# An antibody Fv against a helical face of a hemerythrin-like protein

The site on this hemerythrin-like domain-containing protein from Sphingomonas poses a mixed chemical problem. Its helices expose a tryptophan and small aliphatic side chains among arginines and histidines, so a binder must cover nonpolar surface while accommodating charged and polar groups.

Target: MRALMQEHRALCEAPSPDSQALGHIRWRLAHCSRQRMTFLHDVVFAAAERHADVPGAADMLSYKAALPAYRQRISTFLARWPMDAIIAEWNLYRAESARFRPQIHRMLQTEDLFLSRLESGLATSGRIEPQRPTIALQAR

Starting Fv: VH: QVQLVESGGNVVQPGRSLRLSCTASGFTFSSYTMHWVRQAPDKGLEWVAIISYNGGFNFYADSVKGRFTISRDNSKDTLYLQMNSLRAEDTAVYYCAKDLEALDYSGVMDVWGQGTTVTVSS VL: DIQMTQSPSTLSASVGDRVTITCRASQSINKELAWYQQKPGKAPKLLIYKASTLQSGVPSRFSGSGSGTEFTLTISGLQPDDFATYYCQQSRMGFTFGQGTKVEIK

Co-folded model of the target and the binder:
Amino acid sequence: MRALMQEHRALCEAPSPDSQALGHIRWRLAHCSRQRMTFLHDVVFAAAERHADVPGAADMLSYKAALPAYRQRISTFLARWPMDAIIAEWNLYRAESARFRPQIHRMLQTEDLFLSRLESGLATSGRIEPQRPTIALQAR
Amino acid sequence: QVQLVESGGNVVQPGRSLRLSCTASGFTFSSYTMHWVRQAPDKGLEWVAIISYNGGFNFYADSVKGRFTISRDNSKDTLYLQMNSLRAEDTAVYYCAKDLEALDYSGVMDVWGQGTTVTVSS
Amino acid sequence: DIQMTQSPSTLSASVGDRVTITCRASQSINKELAWYQQKPGKAPKLLIYKASTLQSGVPSRFSGSGSGTEFTLTISGLQPDDFATYYCQQSRMGFTFGQGTKVEIK
């Protein structure tokens, strides 16, 4: 996810839009996000619900509850910016993307922190769970 | 009735260009992600390209990347495939297909057109 | 890239038979698998998505199962209308189709 966000930021530093590259990187970001959502729901949230008494489970379940609001903000931003609008209002898109990017980074930081707490709590409590895939697997 | 109709298939020489169209009816076209899928004679299905419901992102199979361009005009309920630098291996029936999921994508194609035939030969 | 392998390539069966088609993914795709039916000269038709969810209007004799890397399509009580080619398709990473399984009358 973060590497793809860097590529998108680099494309936004150009004085004019590369519409083909922008279309492709935005697809990669959307696809990576869906893969991450599937992993969170099928593995992470399921484990936190099975072991709700474990340290870190409450934090992760609070993140699950907040996730629809994050997704709605991302969806609203994407819906605002079809490729025709990006090309027509390039400097505005660059500015709004730059304002939006820190919000995505904060969400990812919260997710990483709560995942780390849940992992530690499961290990300390001696619970048997499937190993979570590494961040490198987000490209799958 | 939900319907997709492809057009623009033709017989062309290698290296030439061709543009396919797909006209949609019976559903809110601007709410759905769209795909192109092709099938060579007596062969299986090969996914070609995707474009999001608002044209905000797109993606291509490696076999066509850099040569084909997917686009859409939501005011005309029409999907396009611009095919440049055509090769003999691009000979196929080309289907447009609607993604199942509104305002997102699933990669599941619930409605298909009848197909349009592209033949690339000398 | 995720490769999808179907078996068998061709299957001969009689009306009323129970047939099973297998699809294997080169990597886990969880349940992100769809099955399509295609008759000669016609477009594919969606049968099943998310491995086991039946598309509206598809007869209940069709069923799907599996998760991870191995999936099956089962037709219980084969009908004359079911002689066709069947394709699996993953949607977890790209949109790769299997090579197809032709179901023929014995």

Nothing here comes from an assay: all structures and binding effects are a model's predictions. Numbering is sequential along each chain. Binder residues carry VH or VL, and residues without a chain label are the target's. Each candidate is built on, and compared with, the best design so far, the incumbent.

## The loops around Trp27, His31 and Arg34

At the start, VH Phe57 and VH Phe59 in CDR-H2 and VL Phe95 in CDR-L3 gather around Trp27. In CDR-H3, VH Glu101 and VH Asp104 form salt bridges with Arg34.

The first candidate changes VH Phe59 to Thr, VH Tyr105 to Trp and VL Ser91 to Gln, and predicted affinity decreases. VH Phe59 originally covers His24 and Trp27, VH Tyr105 engages His31 and Arg34, and VL Ser91 grazes His31. The candidate cannot be placed reliably, so lost aromatic cover is only one possible cause.

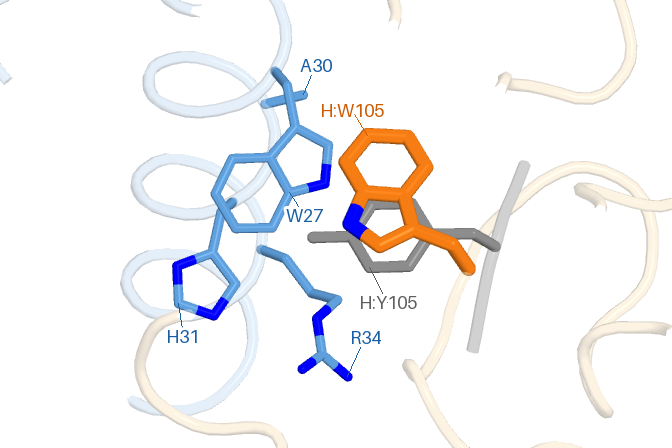
VH Tyr105 to Trp beside Trp27, His31 and Arg34, with the old side chain gray, the new one orange and target residues blue. Dashes in these pictures mark polar contacts in a single prediction; only those that persist from model to model count as bonds in the text.

Combining VH Ser52 to Leu, VH Asn58 to Thr and VL Met93 to Glu is also computed to be unfavorable. VH Ser52 has no lasting contact to lose, VH Asn58 brushes Gly23, His24 and Trp27, and VL Met93 skims His31. The new binding geometry is uncertain.

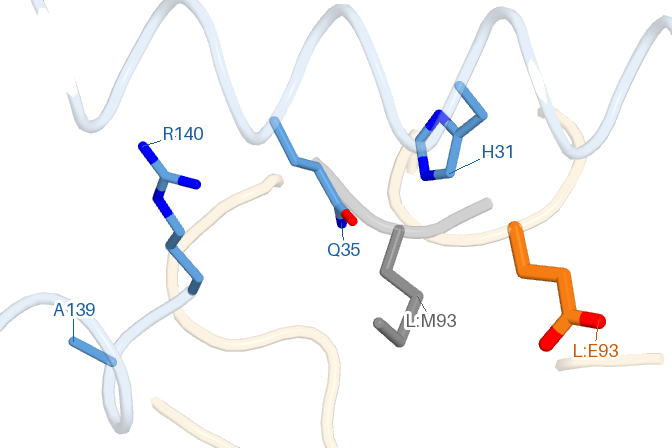
VL Met93 to Glu with target His31, Gln35, Ala139 and Arg140.

With only VH Ser52 to Leu and VH Asn58 to Thr, predicted binding is again reduced. The glutamate is therefore not needed for a loss, but without a dependable placement the contacts cannot explain it.

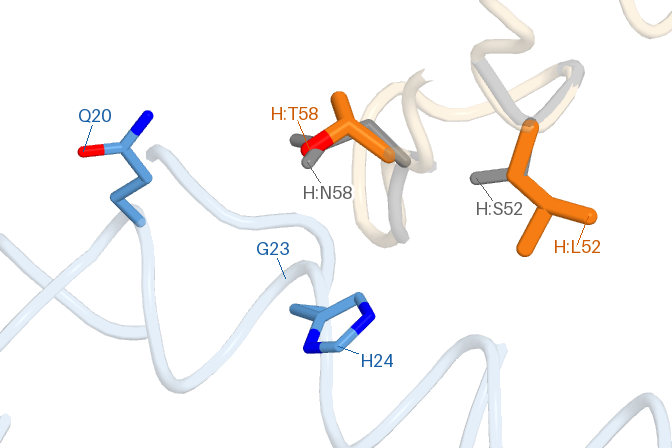
VH Asn58 to Thr and VH Ser52 to Leu, overlaid on the earlier design's pose, with target Gln20, Gly23 and His24.

A candidate carrying VH Asn58 to Asp and VH Tyr105 to Arg is expected to be a much weaker binder. It trades the ring lying against His31 and Arg34 for a positive charge. Repulsion from Arg34 is plausible, though the complex is unresolved and the aspartate may contribute.

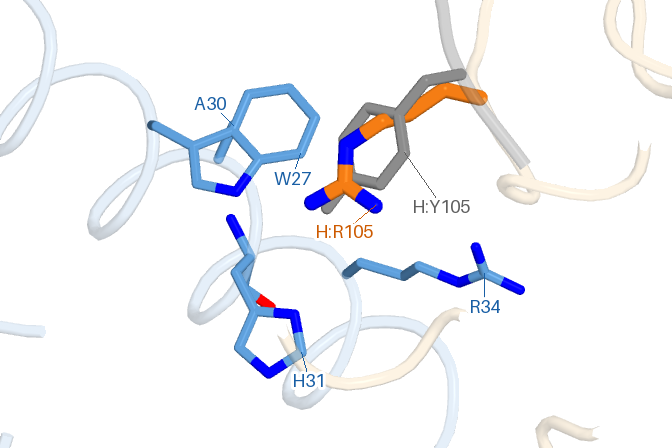
VH Tyr105 to Arg with target Trp27, Ala30, His31 and Arg34.

For VL Ser91 to Glu alone, the predicted effect is negative. The serine only grazes His31, and the glutamate yields no trustworthy pose. Adding an acid near a basic surface is evidently no guarantee, and the starting design remains the incumbent.

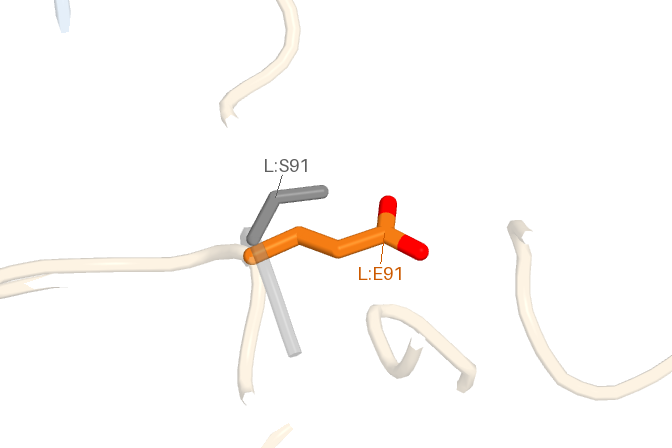
VL Ser91 to Glu, with no target residue near enough to be drawn.

## The span from Trp27 to Arg71 and Leu78

When VH Ser52 to Leu is paired with VH Phe57 to Ile, predicted affinity increases greatly. The leucine lightly meets Trp27 and Ala30. The isoleucine keeps the phenylalanine's packing on Arg26 and Trp27 but exchanges Ala30 for Leu78. The Fv shifts: VH Asn54 gains a hydrogen bond to Ser75, the VH Leu103 backbone gains one to Arg71, and VH Phe59 leaves His24.

A smaller, branched side chain at VH 57 may make room for the leucine and let the loop settle across both helices, although neither change is tested alone. This pair is carried forward in the new incumbent.

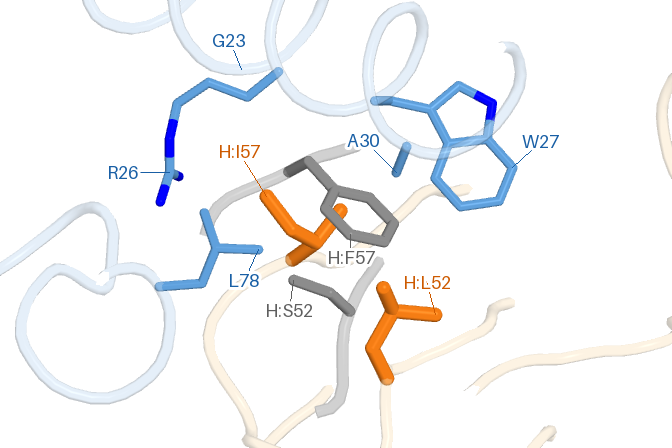
VH Phe57 to Ile and VH Ser52 to Leu with target Arg26, Trp27, Ala30 and Leu78.

Next come VH Phe59 to Lys, VH Ser106 to Trp and VL Ser91 to Gln, and predicted binding is reduced. The lysine still lies on Trp27, the tryptophan turns a glancing contact with Arg34 into a backbone hydrogen bond, and the glutamine brushes His31 and Arg34. These contacts do not explain the loss, though a flexible cation may cover the indole less well than a ring.

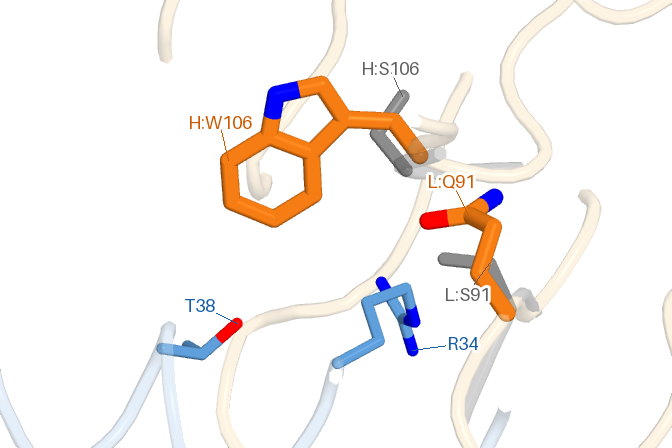
VH Ser106 to Trp and VL Ser91 to Gln with target Arg34 and Thr38.

VH Asp104 to Asn with VH Tyr105 to Phe leaves predicted binding essentially unchanged. The aspartate's salt bridge, which in this pose goes to Arg71, gives way to light contacts with Arg34, Met37 and Arg71. The phenylalanine loses the tyrosine's hydrogen bonds but packs on Trp27, Ala30, His31 and Arg34. The polar links seem dispensable or compensated, and the incumbent stays.

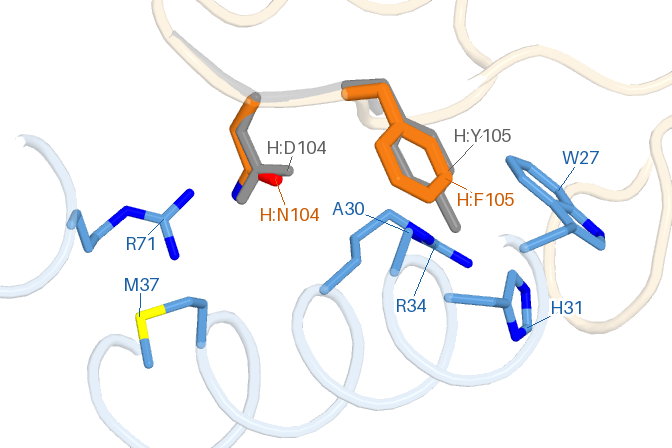
VH Tyr105 to Phe and VH Asp104 to Asn with target Trp27, His31, Arg34 and Arg71.

VH Gly56 to Val is computed to be strongly unfavorable. The backbone hydrogen bond to Arg26 survives, the valine packs on Leu78 and Pro82, and VH Ile57 reaches Ala30. However, the bonds from VH Asn54 to Ser75 and VH Leu103 to Arg71 disappear, suggesting that the added bulk levers the Fv off that helix.

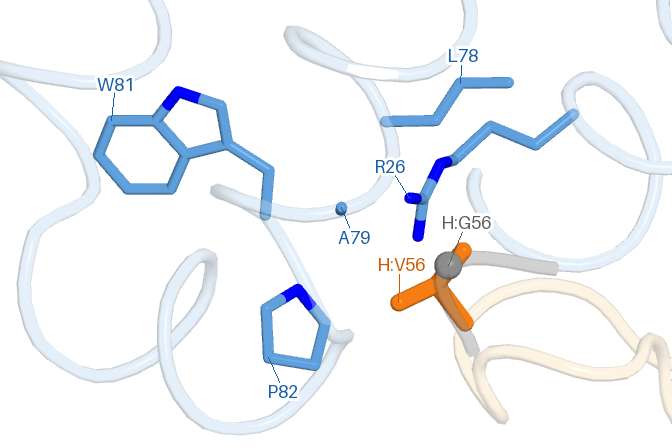
VH Gly56 to Val with target Arg26, Leu78, Ala79 and Pro82.

On its own, VH Tyr105 to Phe has a roughly neutral predicted effect and is not kept. The hydrogen bond to His31 goes, the backbone bond to Arg34 remains, and packing extends to Ala30 and His31. The ring appears to matter more than its hydroxyl.

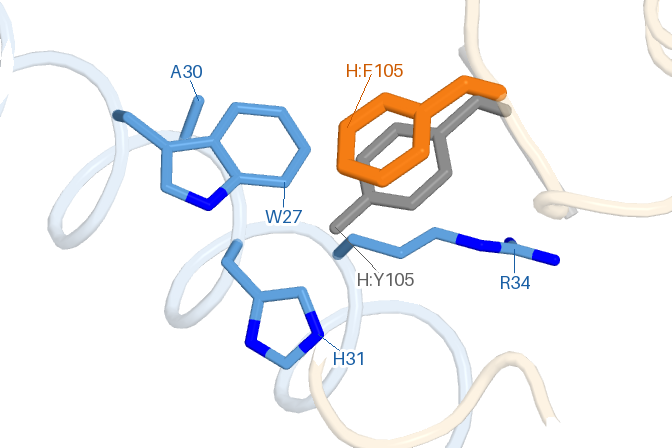
VH Tyr105 to Phe with target Trp27, Ala30, His31 and Arg34.

## CDR-H2 and the light-chain flank

The candidate with VH Asn58 to Thr, VH Phe59 to Trp and VL Ser91 to Thr is expected to be a stronger binder. The larger ring keeps Trp27 and recovers His24. VH 58 still just brushes Trp27, while VL 91 loses its faint contact with Arg34. Broader aromatic cover is an attractive explanation, but it is not isolated, and all three changes enter the incumbent.

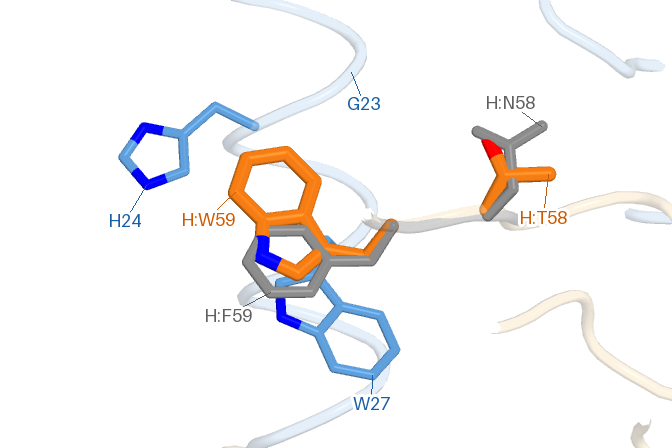
VH Phe59 to Trp and VH Asn58 to Thr with target Gly23, His24 and Trp27.

With VH Asn54 to His, predicted binding is improved. The asparagine hydrogen-bonds to Ser75 and packs on Ala79, whereas the histidine lies against Ser75, Leu78 and Ala79. VH Tyr53 loses its own hydrogen bond to Ser75, but Arg34 gains a salt bridge from VL Glu32 and a backbone hydrogen bond from VL Thr91. The flat imidazole may suit this shallow patch and help seat the light chain. This becomes the incumbent.

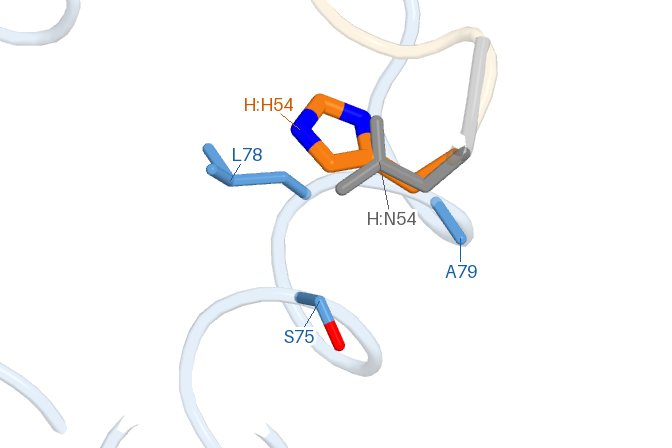
VH Asn54 to His with target Ser75, Leu78 and Ala79.

Predicted affinity decreases sharply for VH Ile50 to Leu, VH Leu52 to Tyr and VH Gly56 to Ala together. VH 50 stays on Trp27, the tyrosine packs more fully on Trp27 and Ala30, and the alanine adds Leu78 while keeping the bond to Arg26. VH His54 leaves Ser75, although VH Tyr53 regains its hydrogen bond there. Crowding at VH 52 or VH 56 could be displacing the loop.

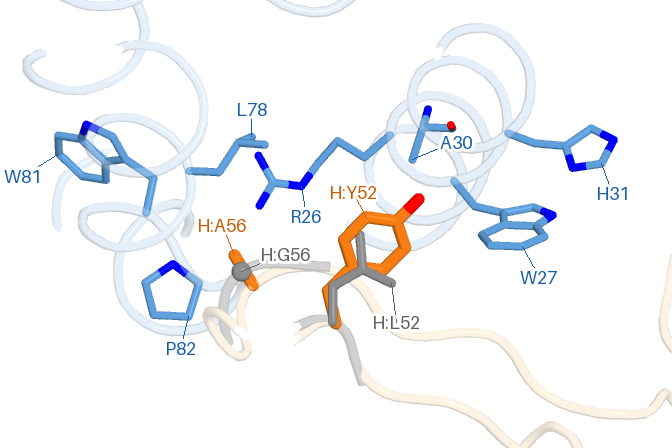
VH Gly56 to Ala and VH Leu52 to Tyr with target Arg26, Trp27, Ala30 and Leu78.

VH Tyr53 to Leu plus VL Arg92 to Gln has a strongly negative predicted effect. The leucine does not maintain the tyrosine's packing on Ser75. The glutamine makes a backbone hydrogen bond to His31, where the arginine only skims His31, Arg34 and Gln35. Losing the ring may be costly, but either change could be responsible.

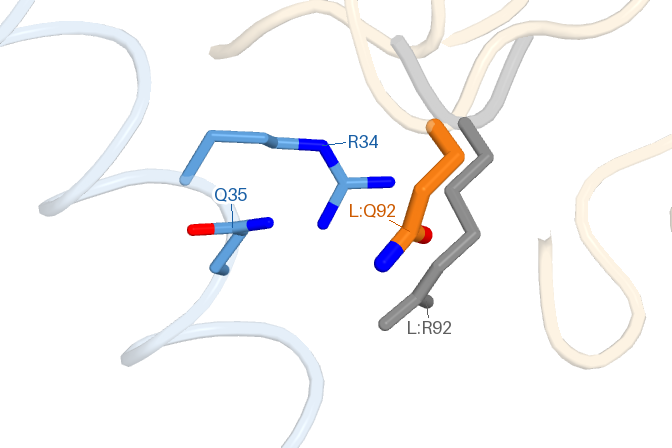
VL Arg92 to Gln with target Arg34 and Gln35.

Changing VH Ile50 to Thr, VH Gly56 to Ser and VL Arg92 to Pro greatly reduces predicted binding. The threonine gives up Trp27. The serine keeps the bond to Arg26, adds one to the Leu78 backbone and touches Pro82, while the proline backbone bonds to His31. VH Tyr53 bonds to Ser75 and VL Met93 meets His31, but VH His54 loses Ser75 and VL Thr91 loses Arg34. The new polar contacts apparently cannot offset these losses.

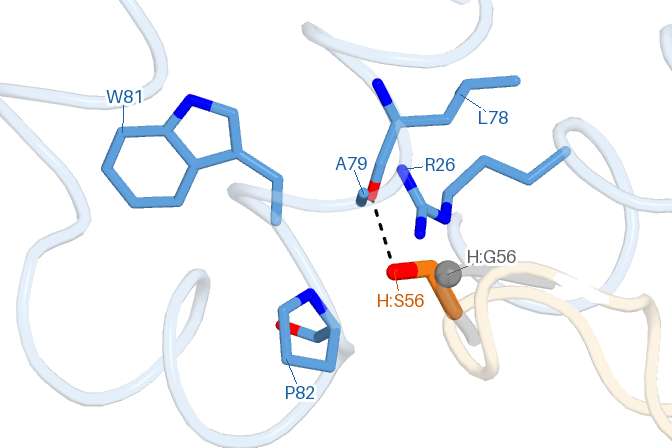
VH Gly56 to Ser with target Arg26, Leu78, Ala79 and Pro82.

VH Gly56 to Leu alone is expected to give a far weaker binder. The leucine packs on Leu78, Ala79 and Pro82, and VH Ile57 gains Ala30, but the backbone bond to Arg26 breaks. VH Tyr53 and VH His54 both leave Ser75, and the histidine also leaves Leu78. Every replacement for this glycine accompanies a lost contact between VH 54 and Ser75, suggesting that a side chain here unseats the loop.

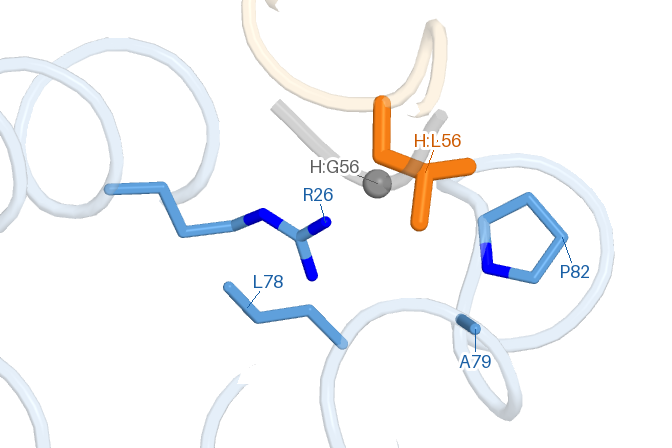
VH Gly56 to Leu with target Arg26, Leu78, Ala79 and Pro82.

For VH Tyr53 to Phe, predicted binding is about the same. Both rings pack on Ser75, so the hydroxyl seems unnecessary, and the incumbent keeps its tyrosine.

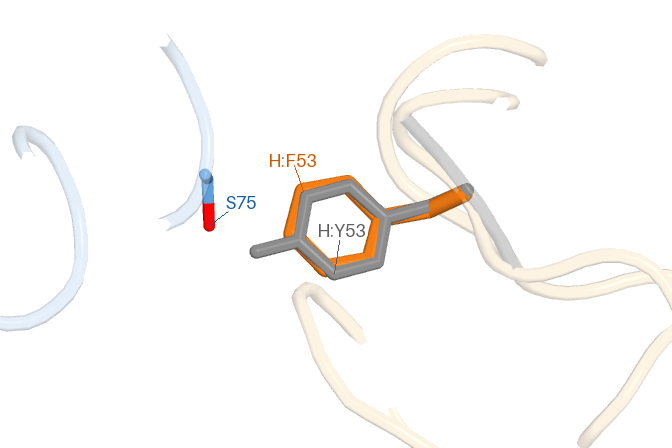
VH Tyr53 to Phe with target Ser75.

## What the site asks of a binder

The best design carries VH Leu52, VH His54, VH Ile57, VH Thr58, VH Trp59 and VL Thr91. Its interface is modelled with confidence, and it is expected to be a much stronger binder than the start.

Final Fv: VH: QVQLVESGGNVVQPGRSLRLSCTASGFTFSSYTMHWVRQAPDKGLEWVAIILYHGGITWYADSVKGRFTISRDNSKDTLYLQMNSLRAEDTAVYYCAKDLEALDYSGVMDVWGQGTTVTVSS VL: DIQMTQSPSTLSASVGDRVTITCRASQSINKELAWYQQKPGKAPKLLIYKASTLQSGVPSRFSGSGSGTEFTLTISGLQPDDFATYYCQQTRMGFTFGQGTKVEIK

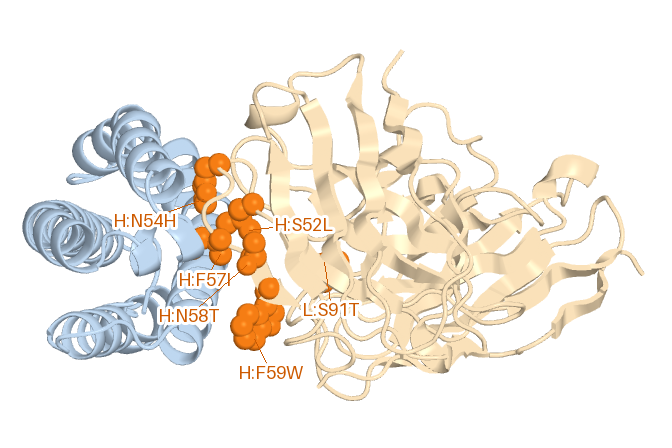
The whole final complex, with the target pale blue, the binder pale orange and side chains that differ from the start as orange spheres.

The predictions favor nonpolar cover around Trp27, supplied by aliphatic VH Ile50 and VH Ile57, with VH Leu52 alongside, and by rings at VH 59, VH 105 and VL 95. Along Ser75, Leu78 and Ala79, they favor histidine at VH 54 and accept tyrosine or phenylalanine at VH 53.

Arg34 pairs with VL Glu32 and the VL Thr91 backbone, and Arg71 with VH Asp104 and the VH Leu103 backbone. The charge at VH 104 appears negotiable, as do the hydroxyls at VH 53 and VH 105.

Candidates that put non-aromatic residues at VH 53, VH 59 or VH 105 fare worse, though always alongside other changes, and glutamate at VL 91 is unfavorable in the starting design. Most clearly, the predictions favor keeping glycine at VH 56, close to Arg26, and avoiding a side chain there even when it adds contacts of its own.